Designing a minibinder for a DUF3224 protein

The target is a bacterial DUF3224 domain-containing protein.

Target sequence: MGKSEATGTFEVRLTPAESGDGPIGTLSIDKTFQGDLQGTSVGQMLAFRTPVEGSAGYVAMERVTGTLAGRHGSFTLQHNGLMDRGAPSLAVVVVPDSGTDGLSGLTGTMEIIVSPGRHDYCFHYGLPA

Starting binder: MRERERRAREALEALREFRELVEELARERGWSARRVKEMLDWGIALVMEGGVDIDALKEALERVARQ

This is the structural model for those sequences.
């Protein structure tokens, strides 16, 4: 029925996970969301650093459980991040049909806005009526 | 465009400082090459997910190093 915007903050903990001696790093993600989206997430990240300083990439999946617009459920966010000699680009999208319960049919994209000591999000989402 | 260049420069500075601190701690603590790689992967992931905040990166690294 309509498109909406949810804003707030999150705390994130990234933890190196045990991995082999290969070049791709594995990390665990844990987040707590505050504000218009209230909940927690657990996820995993794969990261790769190149020999060029500031050129790297990551992909991640995180499963969020929480409440959005008075509706409780879960959904999955997919991250695709790149850094090109320090210049970042990041896409965070809701995996199609990953919403459950009150969040069934959820679509959207999330922007992460960074300032010192603070992680803000702006979640542009759609929910069926 | 100038904001994108400025932020890229800040990220590069933060990553360089983080790497130098990881290397210093590795010498002090006798970290393996594997541990150093894990810390460097962790640092870039923190910058990419959370943006540039070198003071927070240093505090997080020092906390992990005490474990």
């Amino acid at each position: 029925m309509g498109k909406s915007e949810a804003t707030g903050t999150f705390e994130v903990r990234l933890t190196p996970a045990e991995s082999g001696d290969g070049p791709i790093g594995t990390l665990s993600i844990d987040k707590t969301f505050q504000g218009d989206l209230q909940g927690t997430s657990v996820g995993q990240m794969l990261a790769f650093r190149t020999p060029v300083e500031g050129s790297a990439g990551y992909v991640a999946m995180e499963r969020v459980t929480g409440t959005l617009a008075g509706r409780h459920g879960s959904f999955t966010l997919q991250h695709n991040g790149l850094m090109d000699r320090g210049a970042p680009s990041l896409a965070v999208v809701v995996v199609p049909d990953s919403g459950t319960d009150g969040l069934s049919g959820l679509t959207g994209t999330m922007e992460i806005i960074v300032s010192p000591g603070r992680h803000d999000y702006c979640f542009h989402y759609g929910l069926p009526a | 465009m100038r904001e994108r260049e400025r932020r890229a420069r800040e990220a590069l500075e933060a990553l360089r400082e983080f790497r130098e601190l990881v290397e210093e701690l590795a010498r002090e603590r006798g970290w393996s090459a594997r541990r150093v790689k894990e810390m460097l992967d962790w640092g870039i992931a923190l910058v990419m997910e959370g943006g540039v905040d070198i003071d927070a990166l240093k505090e997080a690294l020092e906390r992990v190093a005490r474990q």

Every structure and binding outcome here is computed rather than measured.

Problem: The first trial swaps the binder's arginine 7 to glycine, arginine 34 to glutamate and aspartate 53 to lysine. On the target, Arg7 grazes Gly86 and Val114, Arg34 salt-bridges Asp21 and hydrogen-bonds to the Ser19 backbone, and Asp53 engages Pro116 and the Gly117 backbone. How does predicted affinity change?

Solution: Predicted affinity falls. Gly7 and Glu34 only brush the target, and Lys53 finds no lasting partner. A negative charge near the target's Asp21 is a plausible cause, though the swaps cannot be separated.

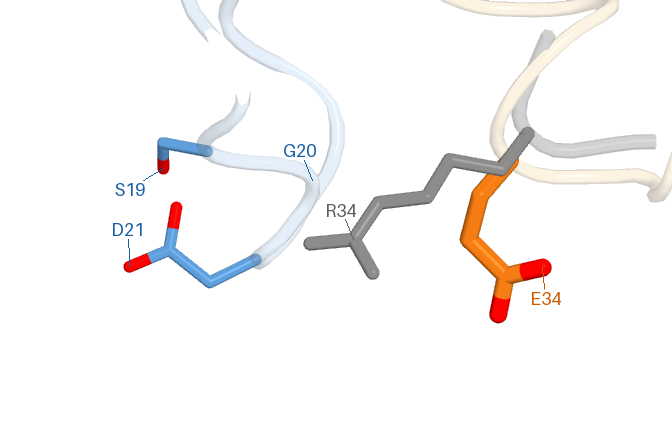
Arginine 34 to glutamate near target Ser19, Gly20 and Asp21, with the old side chain gray, the new one orange and target residues blue. Only one of the repeated predictions is pictured each time, with dashes for its possible hydrogen bonds; the text follows the consensus of the predictions, so the two can differ.

Problem: The binder's Lys37 rests against the target's Pro23. Gain, loss or no change from lysine 37 to isoleucine?

Solution: A predicted loss. The binder can no longer be placed reliably on the target, so there are no new contacts to explain why.

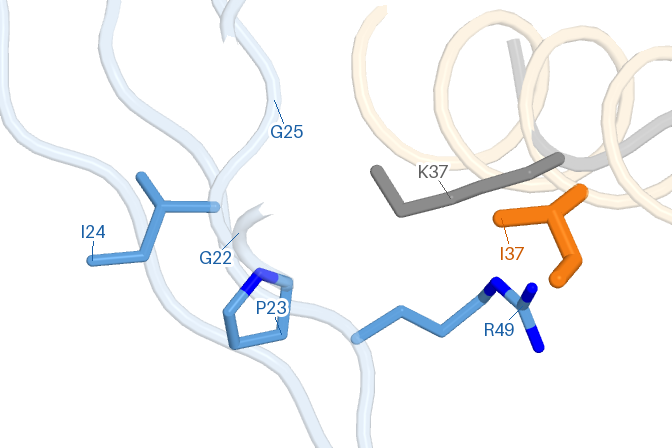
Lysine 37 to isoleucine near target Pro23, Ile24 and Arg49.

Problem: The binder's Leu40 lies against the target's Arg49. Is the leucine 40 to methionine variant worth synthesizing for tighter binding?

Solution: Probably not; predicted binding looks about the same, and the starting design remains the running best. Methionine meets the same arginine, apparently offering a similar nonpolar surface.

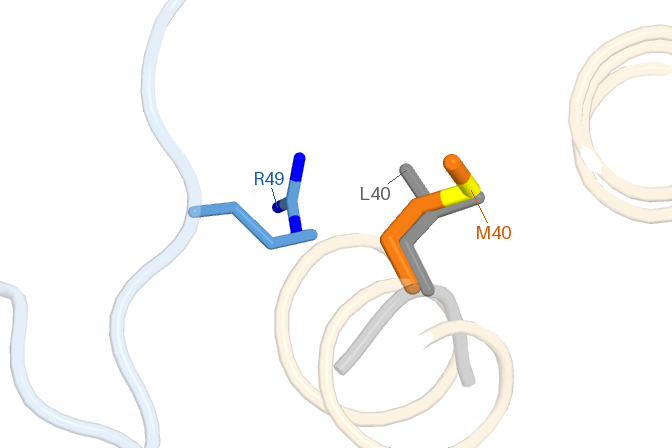
Leucine 40 to methionine beside target Arg49.

Problem: The binder's Arg16 skims the target's Glu53, while Met48 sits in a target pocket of Ala56, Gly57, Tyr58, Gly81, Leu82 and Met83. Is predicted binding worse or better with arginine 16 to methionine and methionine 48 to phenylalanine?

Solution: Better, and both swaps enter the running best. Met16 settles against Glu53, Phe48 occupies the same pocket, and the binder's Val47 reaches Met83. A rigid aromatic ring may suit these glycine and tyrosine walls, but either swap could supply the gain.

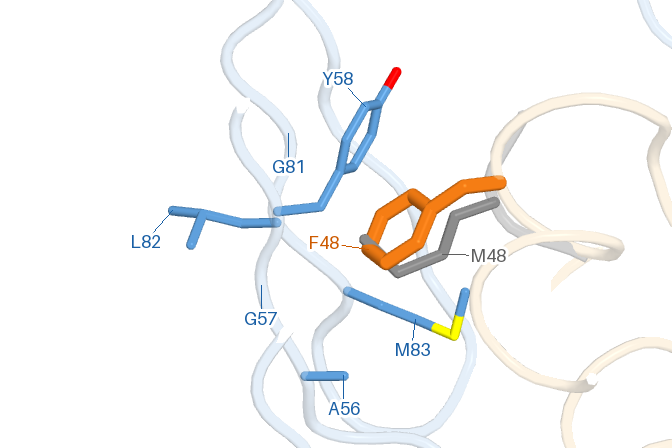
Methionine 48 to phenylalanine among target Gly57, Tyr58, Gly81 and Met83.

Problem: The binder's Asp41 salt-bridges target Arg49, Ile44 touches target Arg49 and Ala56, and Phe48 fills the pocket. With aspartate 41 to lysine, isoleucine 44 to methionine and phenylalanine 48 to tyrosine, is predicted binding worse than the running best's?

Solution: Yes, far worse, and no dependable bound arrangement emerges. Lysine may repel Arg49, and tyrosine's hydroxyl may be hard to bury, but this trial isolates neither effect.

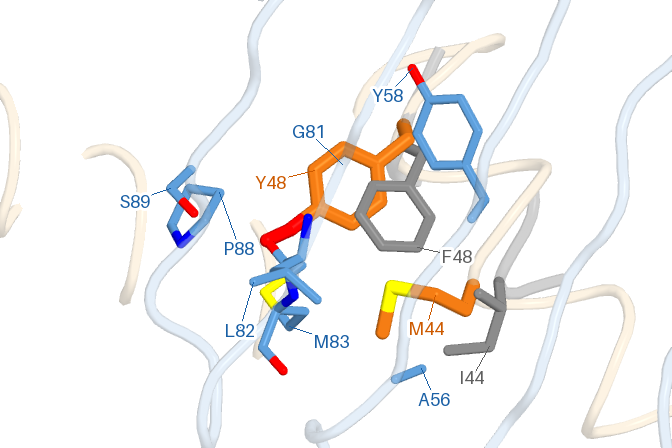
Phenylalanine 48 to tyrosine and isoleucine 44 to methionine near target Ala56, Tyr58 and Met83.

Problem: The binder's Glu49 touches the target's Leu14 and Met45, salt-bridges its Lys31, and hydrogen-bonds to its Tyr58 and His79. What does glutamate 49 to glutamine do to predicted affinity?

Solution: Predicted affinity rises, and the swap is kept. Gln49 hydrogen-bonds to target Lys31 and Tyr58 and, through its backbone, to His119, while the binder's Phe48 reaches target Leu90. A neutral amide probably preserves polar pairing while costing less to remove from water.

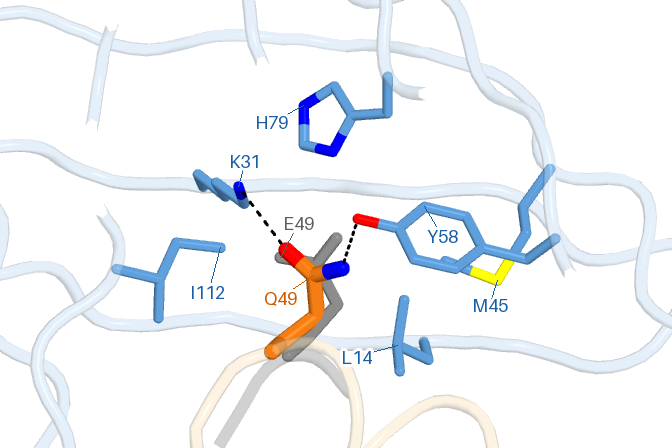
Glutamate 49 to glutamine near target Lys31, Tyr58 and His79.

Problem: The binder's Leu40 leans on target Arg49, and its Phe48 spans the pocket out to Leu90. Gain, loss or no change from leucine 40 to aspartate with phenylalanine 48 to leucine?

Solution: A large predicted loss, with the binder's placement left uncertain. Giving up nonpolar surface at both positions may outweigh any attraction between aspartate and the arginine.

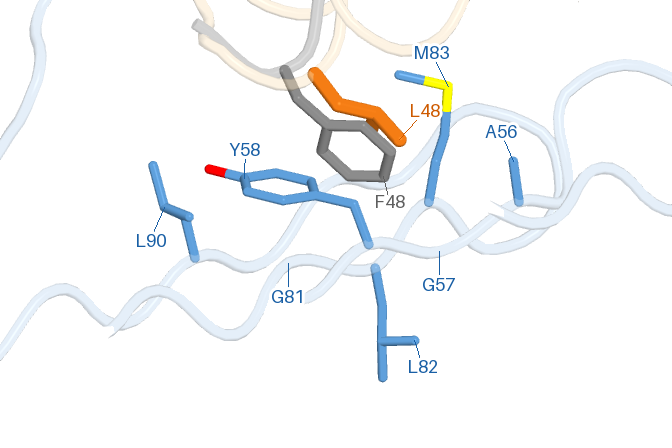
Phenylalanine 48 to leucine among target Tyr58, Met83 and Leu90.

Problem: The binder's Phe48 touches the target's Tyr58, Met83 and the other pocket walls. If tighter binding is the goal, is the phenylalanine 48 to serine variant worth making?

Solution: No, it is predicted to bind worse. Ser48 reaches only Tyr58, and the binder's Gln49 loses its hydrogen bond to that tyrosine. Small, polar serine presumably leaves the pocket mostly empty.

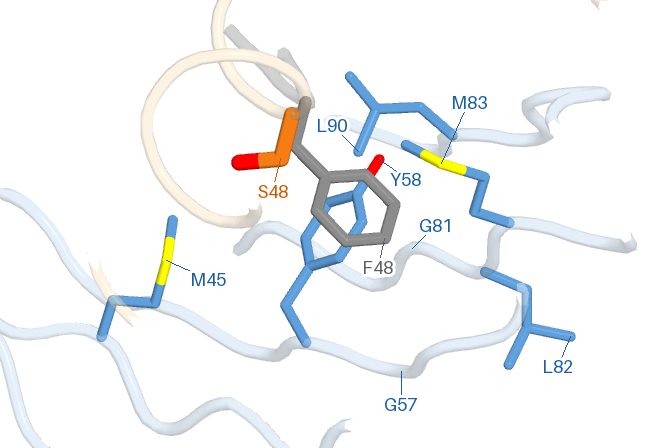
Phenylalanine 48 to serine among target Met45, Tyr58 and Met83.

Problem: The binder's Ala11, on the first helix, sits against Gly86 in a target loop. Is predicted binding worse or better with alanine 11 to asparagine?

Solution: Better, so it joins the running best. Asn11 keeps that contact and adds a hydrogen bond to the Gly86 backbone, while the binder's Arg7 settles onto target Pro88 and Val114. The short amide likely fastens the helix to the loop.

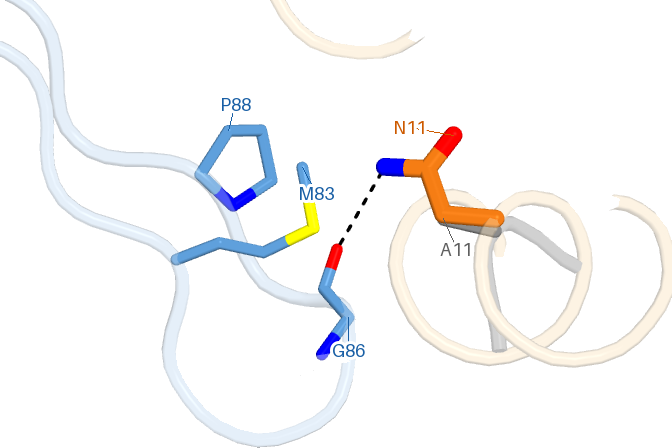
Alanine 11 to asparagine near target Met83, Gly86 and Pro88.

Problem: This trial swaps glutamate 20 to alanine, tryptophan 42 to histidine and alanine 45 to glycine. The binder's Glu20 has no steady partner, Trp42 covers target Leu14, Pro16 and Leu27 and hydrogen-bonds to the Leu14 backbone, and Ala45 meets target Leu27 and Met45. Is the variant predicted to bind worse than the running best?

Solution: No, it is predicted to bind better, and all three swaps carry forward. His42 retains the hydrogen bond and the contacts with Leu14 and Pro16, Gly45 hardly reaches the target, and Ala20 stays clear. The binder's Val64 now meets target Pro16. Smaller residues may let the helices seat more closely, though no single swap can be credited.

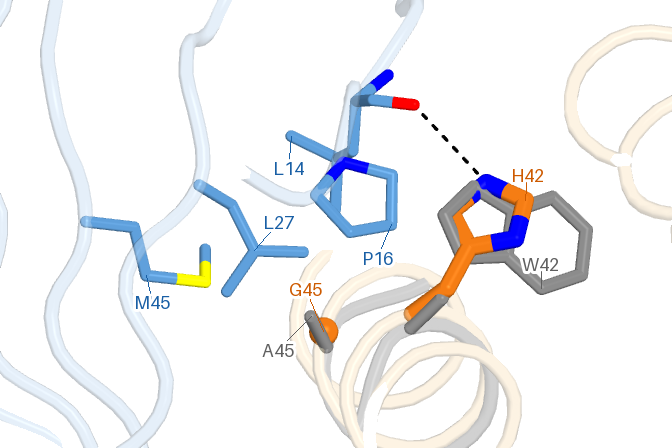
Tryptophan 42 to histidine and alanine 45 to glycine near target Leu14, Pro16, Leu27 and Met45.

Problem: The binder's Val47 now only grazes target Met83, and its loop residue Gly50 skims target Ile112, Val114, Arg118 and His119. How does predicted affinity respond to valine 47 to leucine with glycine 50 to valine?

Solution: Predicted affinity falls sharply. Leu47 presses on Met83 and Val50 on His119, but the backbone of the binder's Gln49 loses its bond to His119. The loop may need glycine's small size or flexibility, although leucine could share the blame.

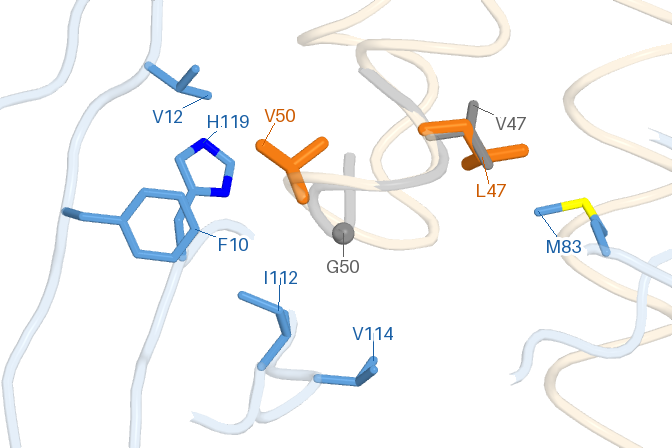
Glycine 50 to valine and valine 47 to leucine near target Met83, Val114 and His119.

Problem: The binder's Asn11 touches target Met83 and hydrogen-bonds to the target's Gly86 backbone. Gain, loss or no change from asparagine 11 to tryptophan?

Solution: A large predicted loss. Trp11 spreads across target Met83, Pro88 and Val114 but gives up Gly86. That backbone bond and a compact fit seem to matter more than extra nonpolar surface.

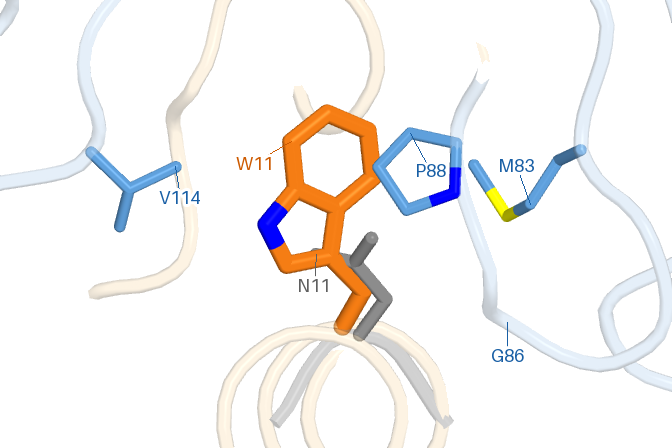
Asparagine 11 to tryptophan near target Met83, Gly86, Pro88 and Val114.

Problem: The binder's Leu40 lies along target Arg49. Is the leucine 40 to isoleucine variant worth synthesizing for tighter binding?

Solution: No, it is expected to bind far worse. Ile40 still meets Arg49, so the local contact does not explain the drop. Elsewhere, the binder's Arg7 leaves target Pro88 and its Ile44 leaves target Met83, suggesting that branching next to the backbone disturbs how the helix sits.

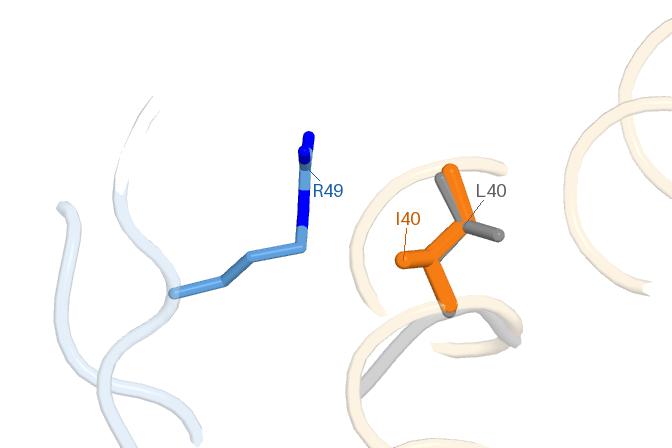
Leucine 40 to isoleucine beside target Arg49.

Problem: The binder's Leu46 rests on Leu14 in a target strand. Is predicted binding worse or better with leucine 46 to threonine?

Solution: Worse. Thr46 scarcely reaches Leu14, and is probably too short and polar to cover this greasy patch.

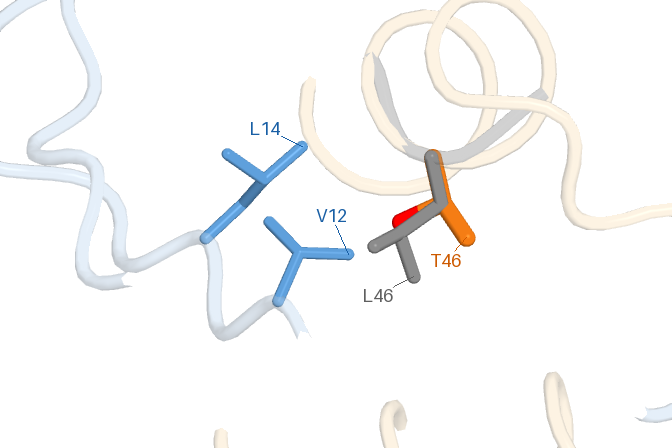
Leucine 46 to threonine near target Val12 and Leu14.

Problem: The binder's Leu12 touches target Glu53, Arg85 and Gly86, while its Arg19 and Asp41 salt-bridge target Glu53 and Arg49, respectively. With leucine 12 to serine, arginine 19 to lysine and aspartate 41 to phenylalanine, is predicted binding worse than the running best's?

Solution: Yes, much worse. Ser12 hydrogen-bonds to the Arg85 backbone, Lys19 only brushes Glu53, and Phe41 covers the target's Ile24, Gly25, Ala47, Phe48 and Arg49. Both salt bridges disappear, which likely costs more than the new contacts return.

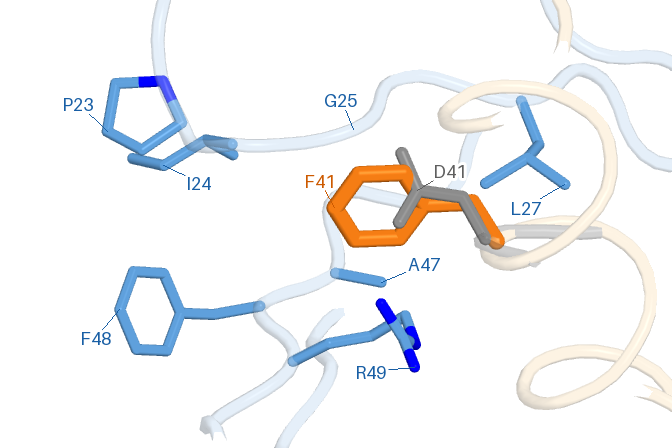
Aspartate 41 to phenylalanine near target Ile24, Gly25, Ala47 and Arg49.

Problem: The binder's Gly50 makes only glancing contact around target Val114 and His119. What happens to predicted affinity with glycine 50 to tyrosine?

Solution: Predicted affinity falls steeply. Tyr50 hydrogen-bonds to the target's backbone at Val12 and Leu14 and touches His119, but the binder shifts, and its first helix loses contacts with target Val114, Arg85 and Glu53. Making room for the ring apparently disrupts the wider fit.

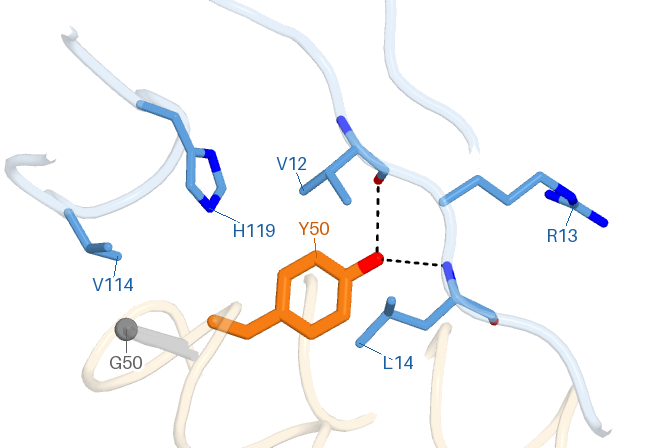
Glycine 50 to tyrosine near target Val12, Leu14 and His119, with the old binder laid onto the new pose.

Problem: The binder's Phe48 nestles among target Tyr58, Met83, Leu90 and their neighbours. Gain, loss or no change from phenylalanine 48 to leucine alone?

Solution: A large predicted loss. Leu48 stays in the pocket but misses target Gly81 and Leu90, and the binder's Gln49 loses its bonds to target Tyr58 and His119. Being nonpolar seems insufficient without the ring's reach and flat shape.

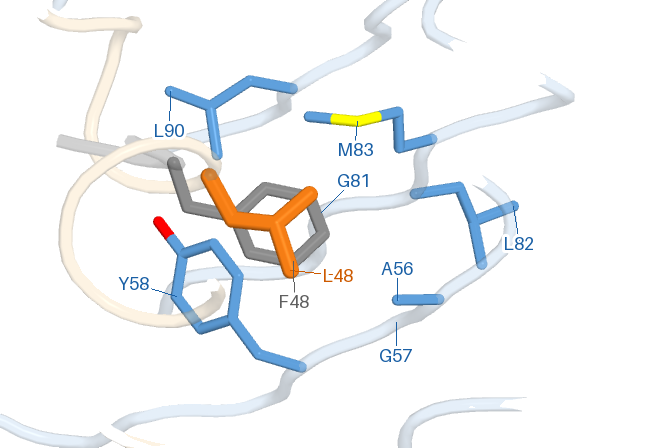
Phenylalanine 48 to leucine among target Tyr58, Gly81 and Leu90.

Problem: The binder's Glu38 lightly touches target Pro16, Ala17 and Glu18. Is the glutamate 38 to glutamine variant worth making for tighter binding?

Solution: Probably not; predicted binding is essentially unchanged, and the swap is not kept. Gln38 rests on Pro16 and hydrogen-bonds to the Ala17 backbone, perhaps merely replacing bonds to water.

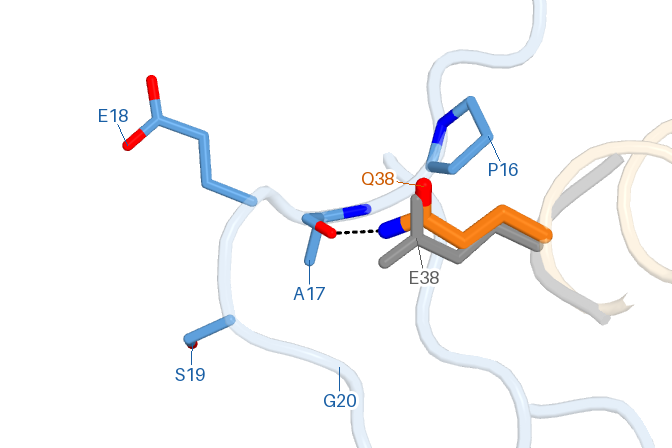
Glutamate 38 to glutamine near target Pro16, Ala17 and Glu18.

Problem: The binder's Met16 lies against target Glu53, and its Gly50 skims the surface around target His119. Is predicted binding worse or better with methionine 16 to arginine and glycine 50 to glutamine?

Solution: Far worse. Arg16 gains a salt bridge to Glu53, but Gln50 makes only faint contacts, the binder shifts, and its His42 loses the bond to the target's Leu14 backbone. Crowding at position 50 would fit the earlier trials, though it is not isolated here.

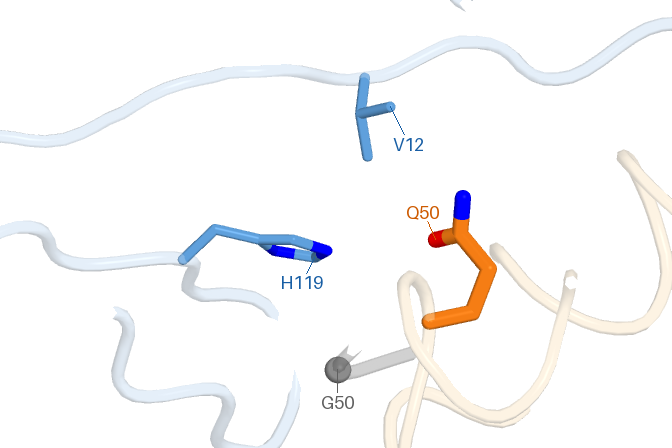
Glycine 50 to glutamine near target Val12 and His119, with the old binder laid onto the new pose.

The overall best design carries Asn11, Met16, Ala20, His42, Gly45, Phe48 and Gln49. Its interface is modelled with confidence, and it is predicted to bind far better than the starting design.

Final binder: MRERERRARENLEALMEFRALVEELARERGWSARRVKEMLDHGIGLVFQGGVDIDALKEALERVARQ

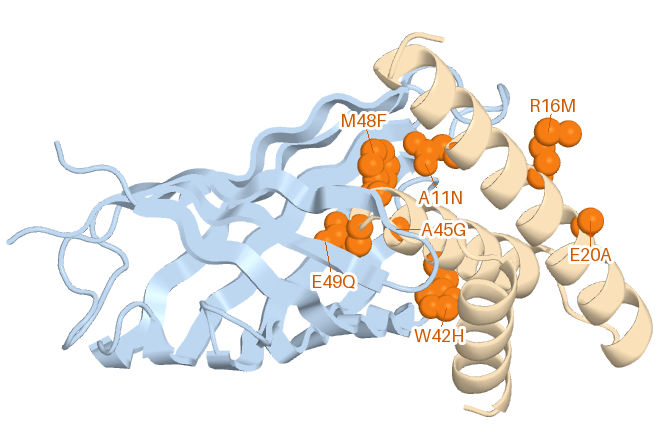
The whole final complex, with the target pale blue, the binder pale orange and side chains that differ from the start as orange spheres.

The predictions favor an interface centred on the binder's second helix. It works best with phenylalanine at 48 in the pocket by target Tyr58, neutral glutamine at 49 bonding to target Lys31 and Tyr58, and leucine at 46 over target Leu14. Histidine at 42 and glycine at 45 are favored as part of a combined swap. Beside target Arg49, the best design keeps aspartate at 41 and leucine at 40, where methionine is tolerated but isoleucine is not.

Around this centre, the predictions favor asparagine at binder position 11 for the target's Gly86 backbone and lysine at 37 against its Pro23. Arginines at 19 and 34, paired with target Glu53 and Asp21, also look worth keeping, although they are only ever changed alongside other residues. The predictions argue against shrinking the side chain at 48, putting a bulky ring at 11, breaking the salt bridges or replacing glycine at 50, even when a swap brings new contacts of its own.